Student: The target is bacterial excinuclease ABC subunit C, a DNA repair protein, possibly just one domain of it.

Its sequence is: MFYTYIIYSESTDSYYTGYTSVGVESRVAKHNKGGNRSTKSGIPWQVVYCKSLRSKTEAIKWENFIKDQKSRQFIEKLINSEENECDIAQQ

The starting nanobody is: QVQLVESGGGSVQAGGSLRLSCAASGNISSIKTMGWFRQAPGKEREGVAALDVSKGTTYYADSVKGRFTVSLDNAKNTVYLQMNSLKPEDTALYYCAAGPRPFEPLLLRPFIYKYWGQGTQVTVSA

The predicted pose of the binder on its target:
Amino acid sequence: MFYTYIIYSESTDSYYTGYTSVGVESRVAKHNKGGNRSTKSGIPWQVVYCKSLRSKTEAIKWENFIKDQKSRQFIEKLINSEENECDIAQQ
Amino acid sequence: QVQLVESGGGSVQAGGSLRLSCAASGNISSIKTMGWFRQAPGKEREGVAALDVSKGTTYYADSVKGRFTVSLDNAKNTVYLQMNSLKPEDTALYYCAAGPRPFEPLLLRPFIYKYWGQGTQVTVSA
């Protein structure tokens, strides 16, 4: 399974969009250990959006679409959408 | 549809207490989080206190911790905000809000809330 995810930093009040071919929790743990320079300043991060995709191509395509919107409002709409799998996986 | 009706607002002197109530009706089963927000003139609406309905856990803005308590009466579908040690800076229009997703780091953010009350005024004089 491939995943597109969004993580949130309460300390910087910012979002980061990524994709992963491994578990979202494992990928976010790497962010929180400082394994990605672009997210290092916002540690700690928490998952607020997750969507599973059947292929790497589709996960990257969705990630790029989200980033191309350059819109905090769009990200927040995704977080609230019925298609957000994040709270289902954690609840 | 969910309807939210606030009550309990009013005027008090600094150091006083008020208790706000918010009665929910309609499709109650869709509600997974409830919260209190406030808006002072010229300022943006800000989160005050919130509750995850299923876990019963509560969350507070730093400015109200130790002074305010949010609670839920499931039998009455009513959320309360007990406000103690009130300060003039607590003066605002207070809104009750309800939403379907209890994302812990976002519970004090207005955008995750789908349903809103009309607000009840709280005024704290020096």

Where do they meet?

Tutor: All structures and binding changes here are computed predictions, not measurements. Numbering runs sequentially along each chain, without an antibody scheme. The target's site combines strand residues such as Y8, Q46 and V48 with helices and a loop between E76 and D87.

The binder reaches it with CDR3. Its F103 rests against target V48, I79, C86 and D87, its F111 against E76 and I79, and its P105 and L106 against Y8. Binder R101 hydrogen-bonds to the backbone of target N84, while R109 forms salt bridges with target D13 and E76.

Student: What does the substitution S54R do in the binder's CDR2?

Tutor: Predicted binding is about the same. Serine has no stable contact, whereas arginine hydrogen-bonds to the backbone of target A89. That bond brings no evident benefit, so the starting design remains the current lead.

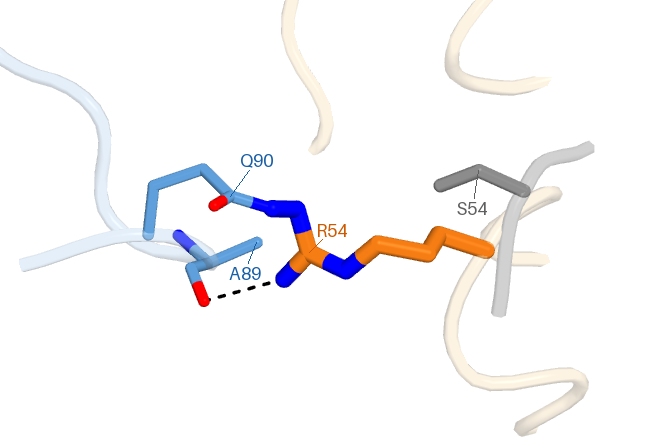
S54R beside target A89 and Q90, with the old side chain gray, the new one orange and target residues blue. The close-ups each come from a single predicted structure, whose polar contacts are dashed; only those that persist from model to model count as bonds in the text.

Student: And R101S, in the binder's CDR3?

Tutor: This candidate comes out far behind in the prediction. Arginine lies against target N84 and bonds to its backbone; with serine, the binder cannot be placed reliably. Serine is probably too short to reach.

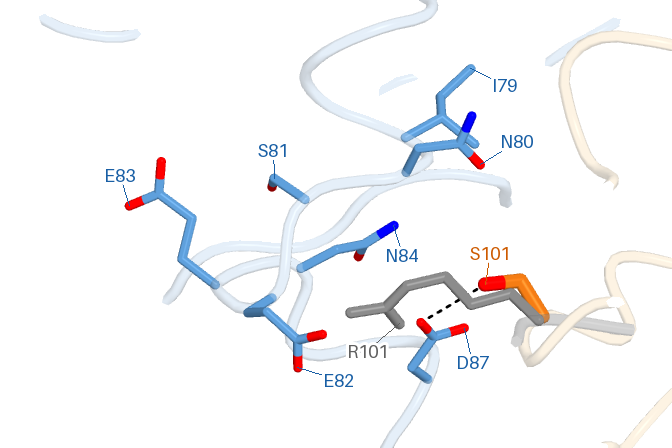
R101S with the target stretch from I79 to N84.

Student: What about R101T?

Tutor: Predicted binding is again much weaker, and the binder's position is uncertain. Threonine adds a methyl group, but presumably still lacks arginine's reach toward target N84.

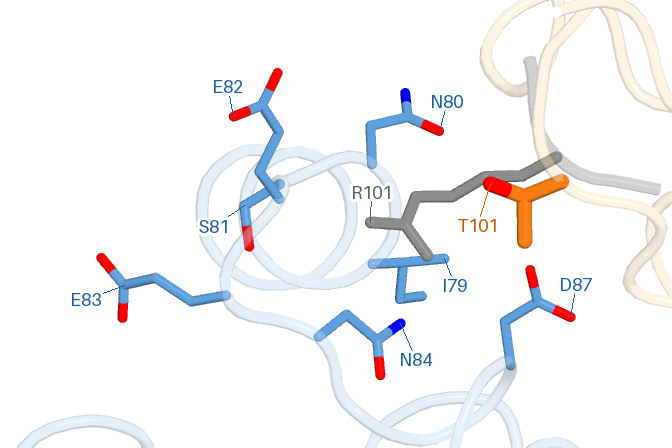
R101T near target I79, E82 and N84.

Student: How does E104D fare, further along CDR3?

Tutor: The modelled interface improves, making this the current lead. Glutamate has no lasting contact, but aspartate's backbone hydrogen-bonds to target Q46. Binder R101 gains a bond to the backbone of target I79, and L106 now meets target E10 and Q46. In exchange, binder P105 leaves target Y8, and R109 loses its salt bridge to target E76. With charge unchanged, the shorter side chain may let the loop settle differently.

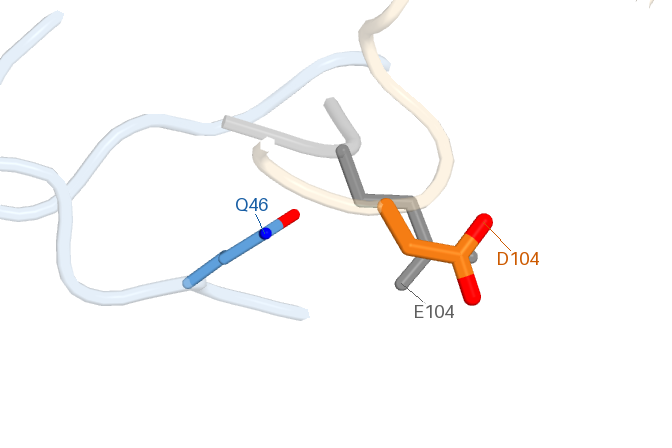
E104D beside target Q46.

Student: Suppose we add P100L in the same loop?

Tutor: It comes out ahead in the prediction and is carried forward with E104D. Proline only grazes target N80, whereas leucine sits against target E82, plausibly along the nonpolar stem of that side chain.

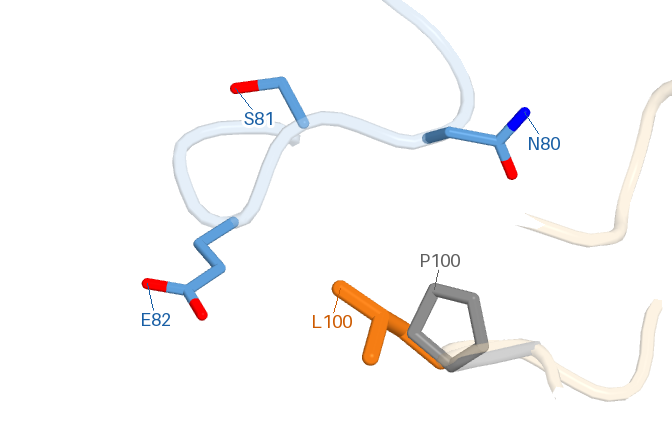
P100L with target N80, S81 and E82.

Student: What happens with Y113L, late in CDR3?

Tutor: The modelled interface deteriorates sharply. Tyrosine merely brushes target N80, yet leucine leaves no dependable arrangement of the complex. So slight a contact doesn't explain the loss; the ring may support the binder's own loop.

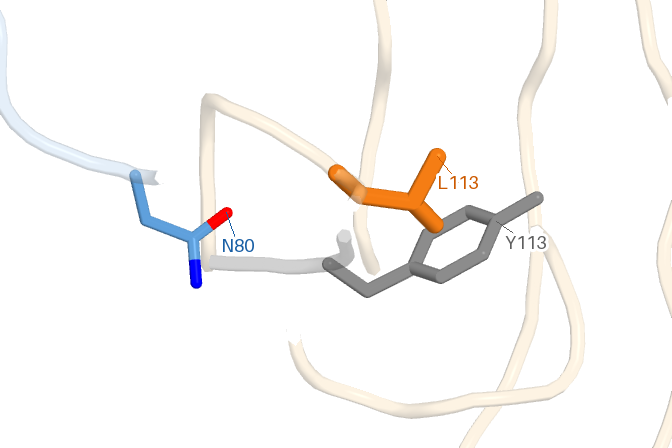
Y113L near target N80.

Student: And the CDR3 substitution P102A?

Tutor: Predicted binding is weaker. Neither residue holds a target contact, but binder L100 leaves target E82, D104 loses its bond to Q46, and L106 leaves E10. Binder P105 settles against target Y8, E10 and Q46 instead. Proline's rigidity at 102 probably positions its neighbours.

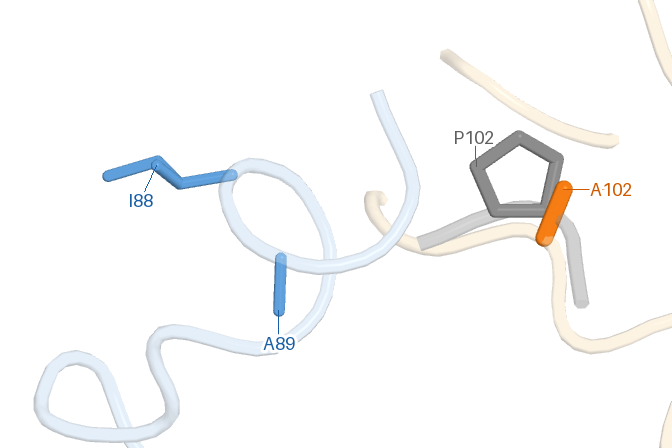
P102A with target I88 and A89.

Student: Next door in the binder, what does F103Q do?

Tutor: It falls far behind in the prediction. Phenylalanine covers target V48, I79 and C86, and the glutamine candidate has no trustworthy placement. A polar amide is likely a poor replacement for a large ring on this hydrophobic patch.

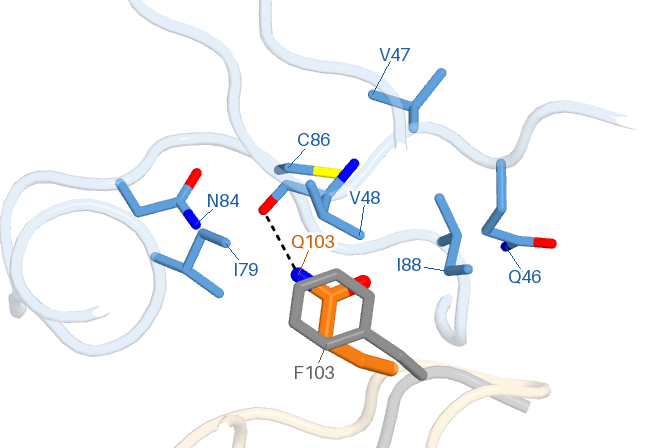
F103Q among target V48, I79 and C86.

Student: Back at binder position 113, how about Y113H?

Tutor: The modelled interface deteriorates. The faint touch on target N80 disappears and the binder shifts, trading the same L100, D104 and L106 contacts for P105 contacts as with P102A. Histidine costs less than leucine, which might mean an aromatic ring preserves some loop support.

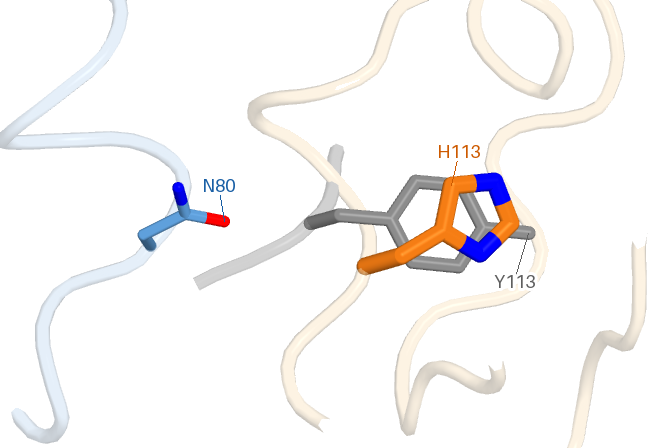
Y113H beside target N80.

Student: What about L100F in CDR3?

Tutor: This candidate comes out behind in the prediction. Phenylalanine lies against target A89 instead of E82, and the binder moves. Its D104 bond to target Q46 goes, as do its L106 contacts with E10 and Q46, while P105 moves in. Leucine seems to fit here better than either proline or a bulky ring.

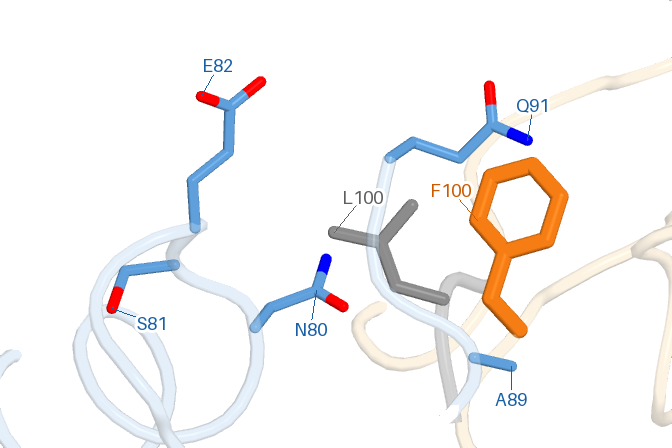
L100F with target N80, E82 and A89.

Student: And R101K in that loop?

Tutor: Predicted binding is far weaker. In the current lead, arginine hydrogen-bonds to the target backbone at I79, S81, E82 and N84; lysine yields no reliable complex. Positive charge alone appears insufficient, probably because arginine's broad guanidinium group can span carbonyls that lysine's amine cannot.

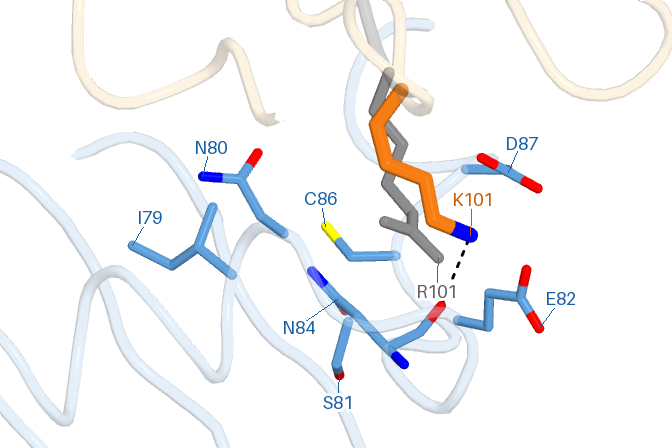
R101K among target I79, S81, E82 and N84.

Student: How does P110G, also in CDR3, turn out?

Tutor: Predicted binding is stronger, so it joins E104D and P100L in the current lead. Neither residue has a persistent target contact, leaving the gain unexplained by contacts. Glycine may permit a backbone shape that proline forbids.

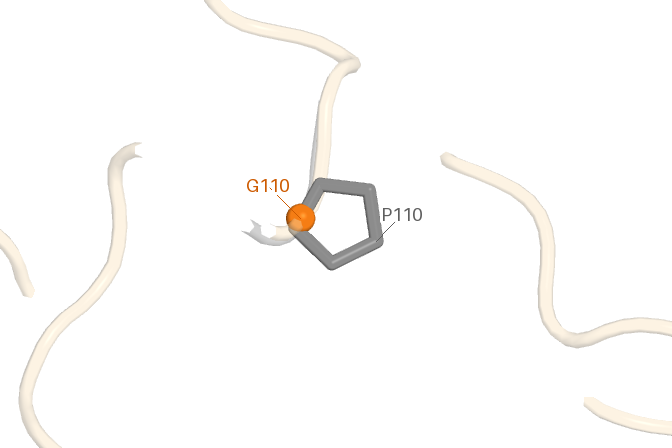
P110G, with no target residue close enough to draw.

Student: What follows from D104S in the binder?

Tutor: The modelled interface deteriorates greatly. Aspartate's backbone bond to target Q46 gives way to a glancing touch. Binder L100 also loses target E82, R101 its bond to I79, and L106 its contact with E10, while binder R109 approaches the like-charged target R72. Since both glutamate and serine trail aspartate, the loop may need a side chain that is both short and acidic.

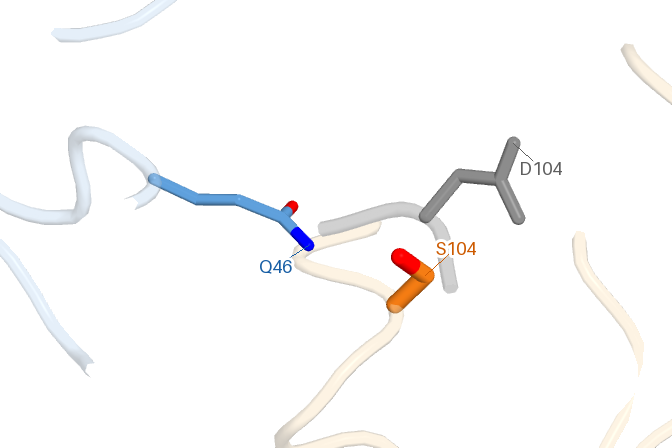
D104S next to target Q46.

Student: And F111L in CDR3?

Tutor: It comes out about level in the prediction, so the current lead stays. Leucine keeps the packing against target Y8 and E76 and the backbone bond to N80, but loses I79. Binder R109 gains a salt bridge with target E10. A nonaromatic hydrophobic residue seems adequate here.

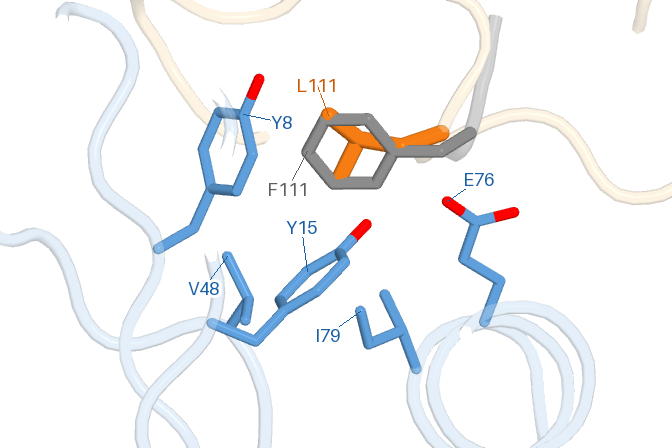
F111L with target Y8, E76 and I79.

Student: What does the binder make of R101Q?

Tutor: Predicted binding is much weaker, with no credible placement to replace arginine's hold on the target backbone between I79 and N84. Glutamine can donate hydrogen bonds, but is shorter and neutral. Together with serine, threonine and lysine, it points to a need for the guanidinium group.

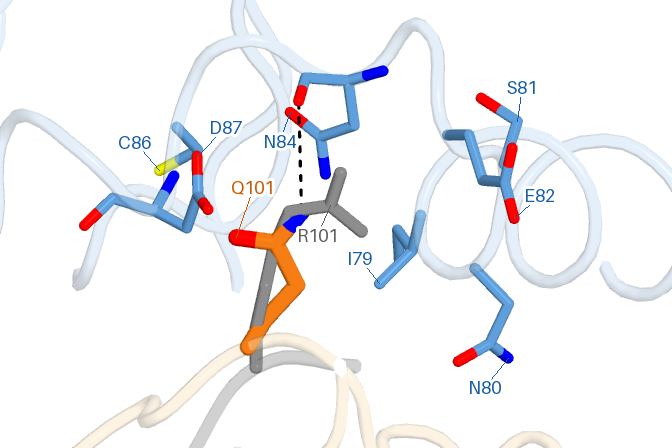
R101Q near target I79, S81, E82 and N84.

Student: How about the CDR3 candidate P105V?

Tutor: It lands far behind in the prediction. Proline only skims target E10 and Q46, while valine presses against Y8 and Q46. The binder shifts, separating its L100 from target E82 and losing R101's packing against N84 and D104's bond to Q46. Closer local packing apparently comes at the expense of the loop's overall fit.

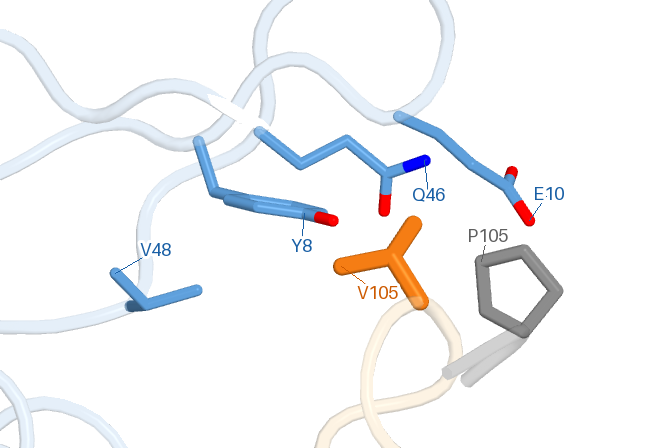
P105V with target Y8, E10, Q46 and V48.

Student: And at its neighbour, L106V?

Tutor: The modelled interface deteriorates severely. Leucine nestles against target Y8, E10 and Q46, whereas the valine candidate cannot be positioned with confidence. Valine is shorter and branches nearer the backbone, so it may fail to fill that space.

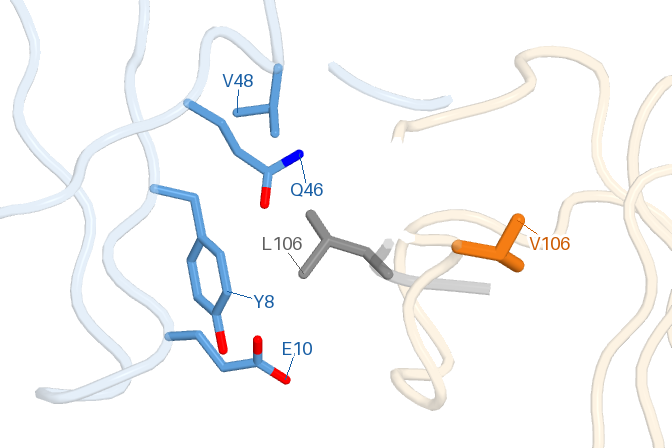
L106V among target Y8, E10, Q46 and V48.

Student: What does K114E do, near the end of CDR3?

Tutor: Predicted binding becomes far weaker. Lysine leans on target N80, and with glutamate the binding arrangement is unresolved. Repulsion from nearby target E82 is plausible, though only an inference.

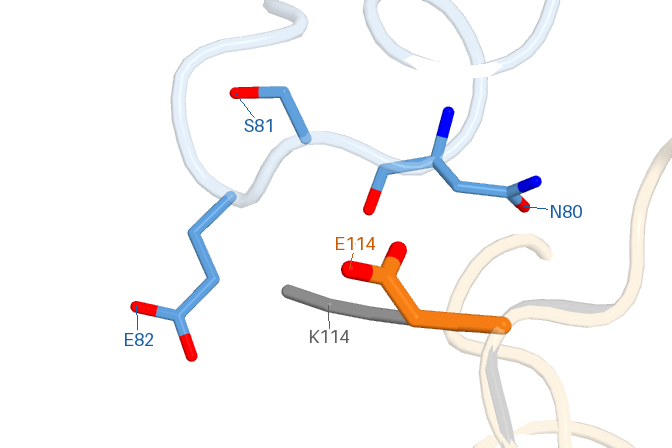
K114E laid onto the earlier design's pose, with target N80, S81 and E82.

Student: And N27G, in CDR1?

Tutor: Predicted binding is essentially unchanged. Neither asparagine nor glycine engages the target consistently, and the substitution is not carried forward.

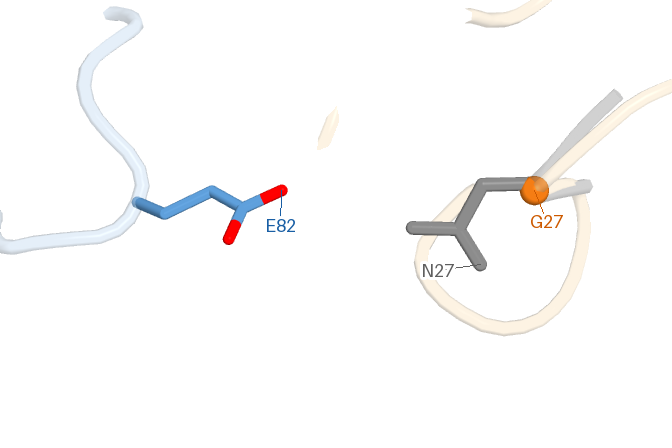
N27G with target E82.

Student: Which design is best overall?

Tutor: The one carrying P100L, E104D and P110G. It comes out far ahead of the start in the prediction, although confidence in its modelled interface is only moderate.

Its sequence is: QVQLVESGGGSVQAGGSLRLSCAASGNISSIKTMGWFRQAPGKEREGVAALDVSKGTTYYADSVKGRFTVSLDNAKNTVYLQMNSLKPEDTALYYCAAGLRPFDPLLLRGFIYKYWGQGTQVTVSA

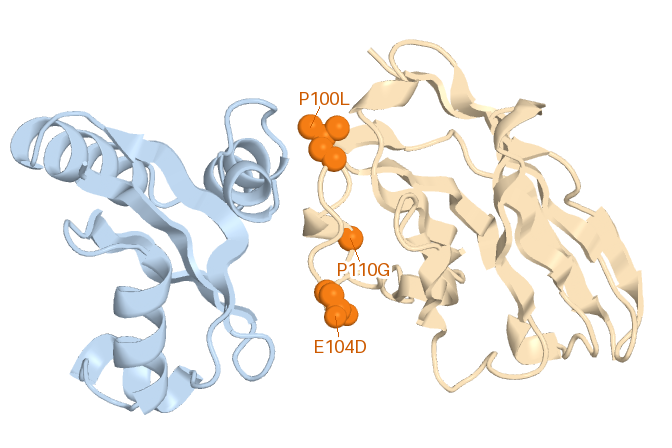
The whole final complex, with the target pale blue, the binder pale orange and side chains that differ from the start as orange spheres.

Student: So what does this target want from a binder?

Tutor: The predictions favor an interface carried by CDR3: arginine at 101 to bond with the target backbone, phenylalanine at 103 over target V48, I79 and C86, and leucine at 106 against target Y8, E10 and Q46. Around these, they favor leucine at 100 beside target E82, aspartate at 104 by Q46, and lysine at 114 by N80. Phenylalanine or leucine serves at 111, and binder R109 pairs with target D13, though no substitution tests it.

Loop shape seems to matter too, with proline preferred at binder positions 102 and 105, glycine at 110 and tyrosine at 113, despite little direct contact. The predictions argue against replacing R101 even with lysine, putting a polar amide at 103, shortening L106, enlarging L100 or reversing the charge at 114.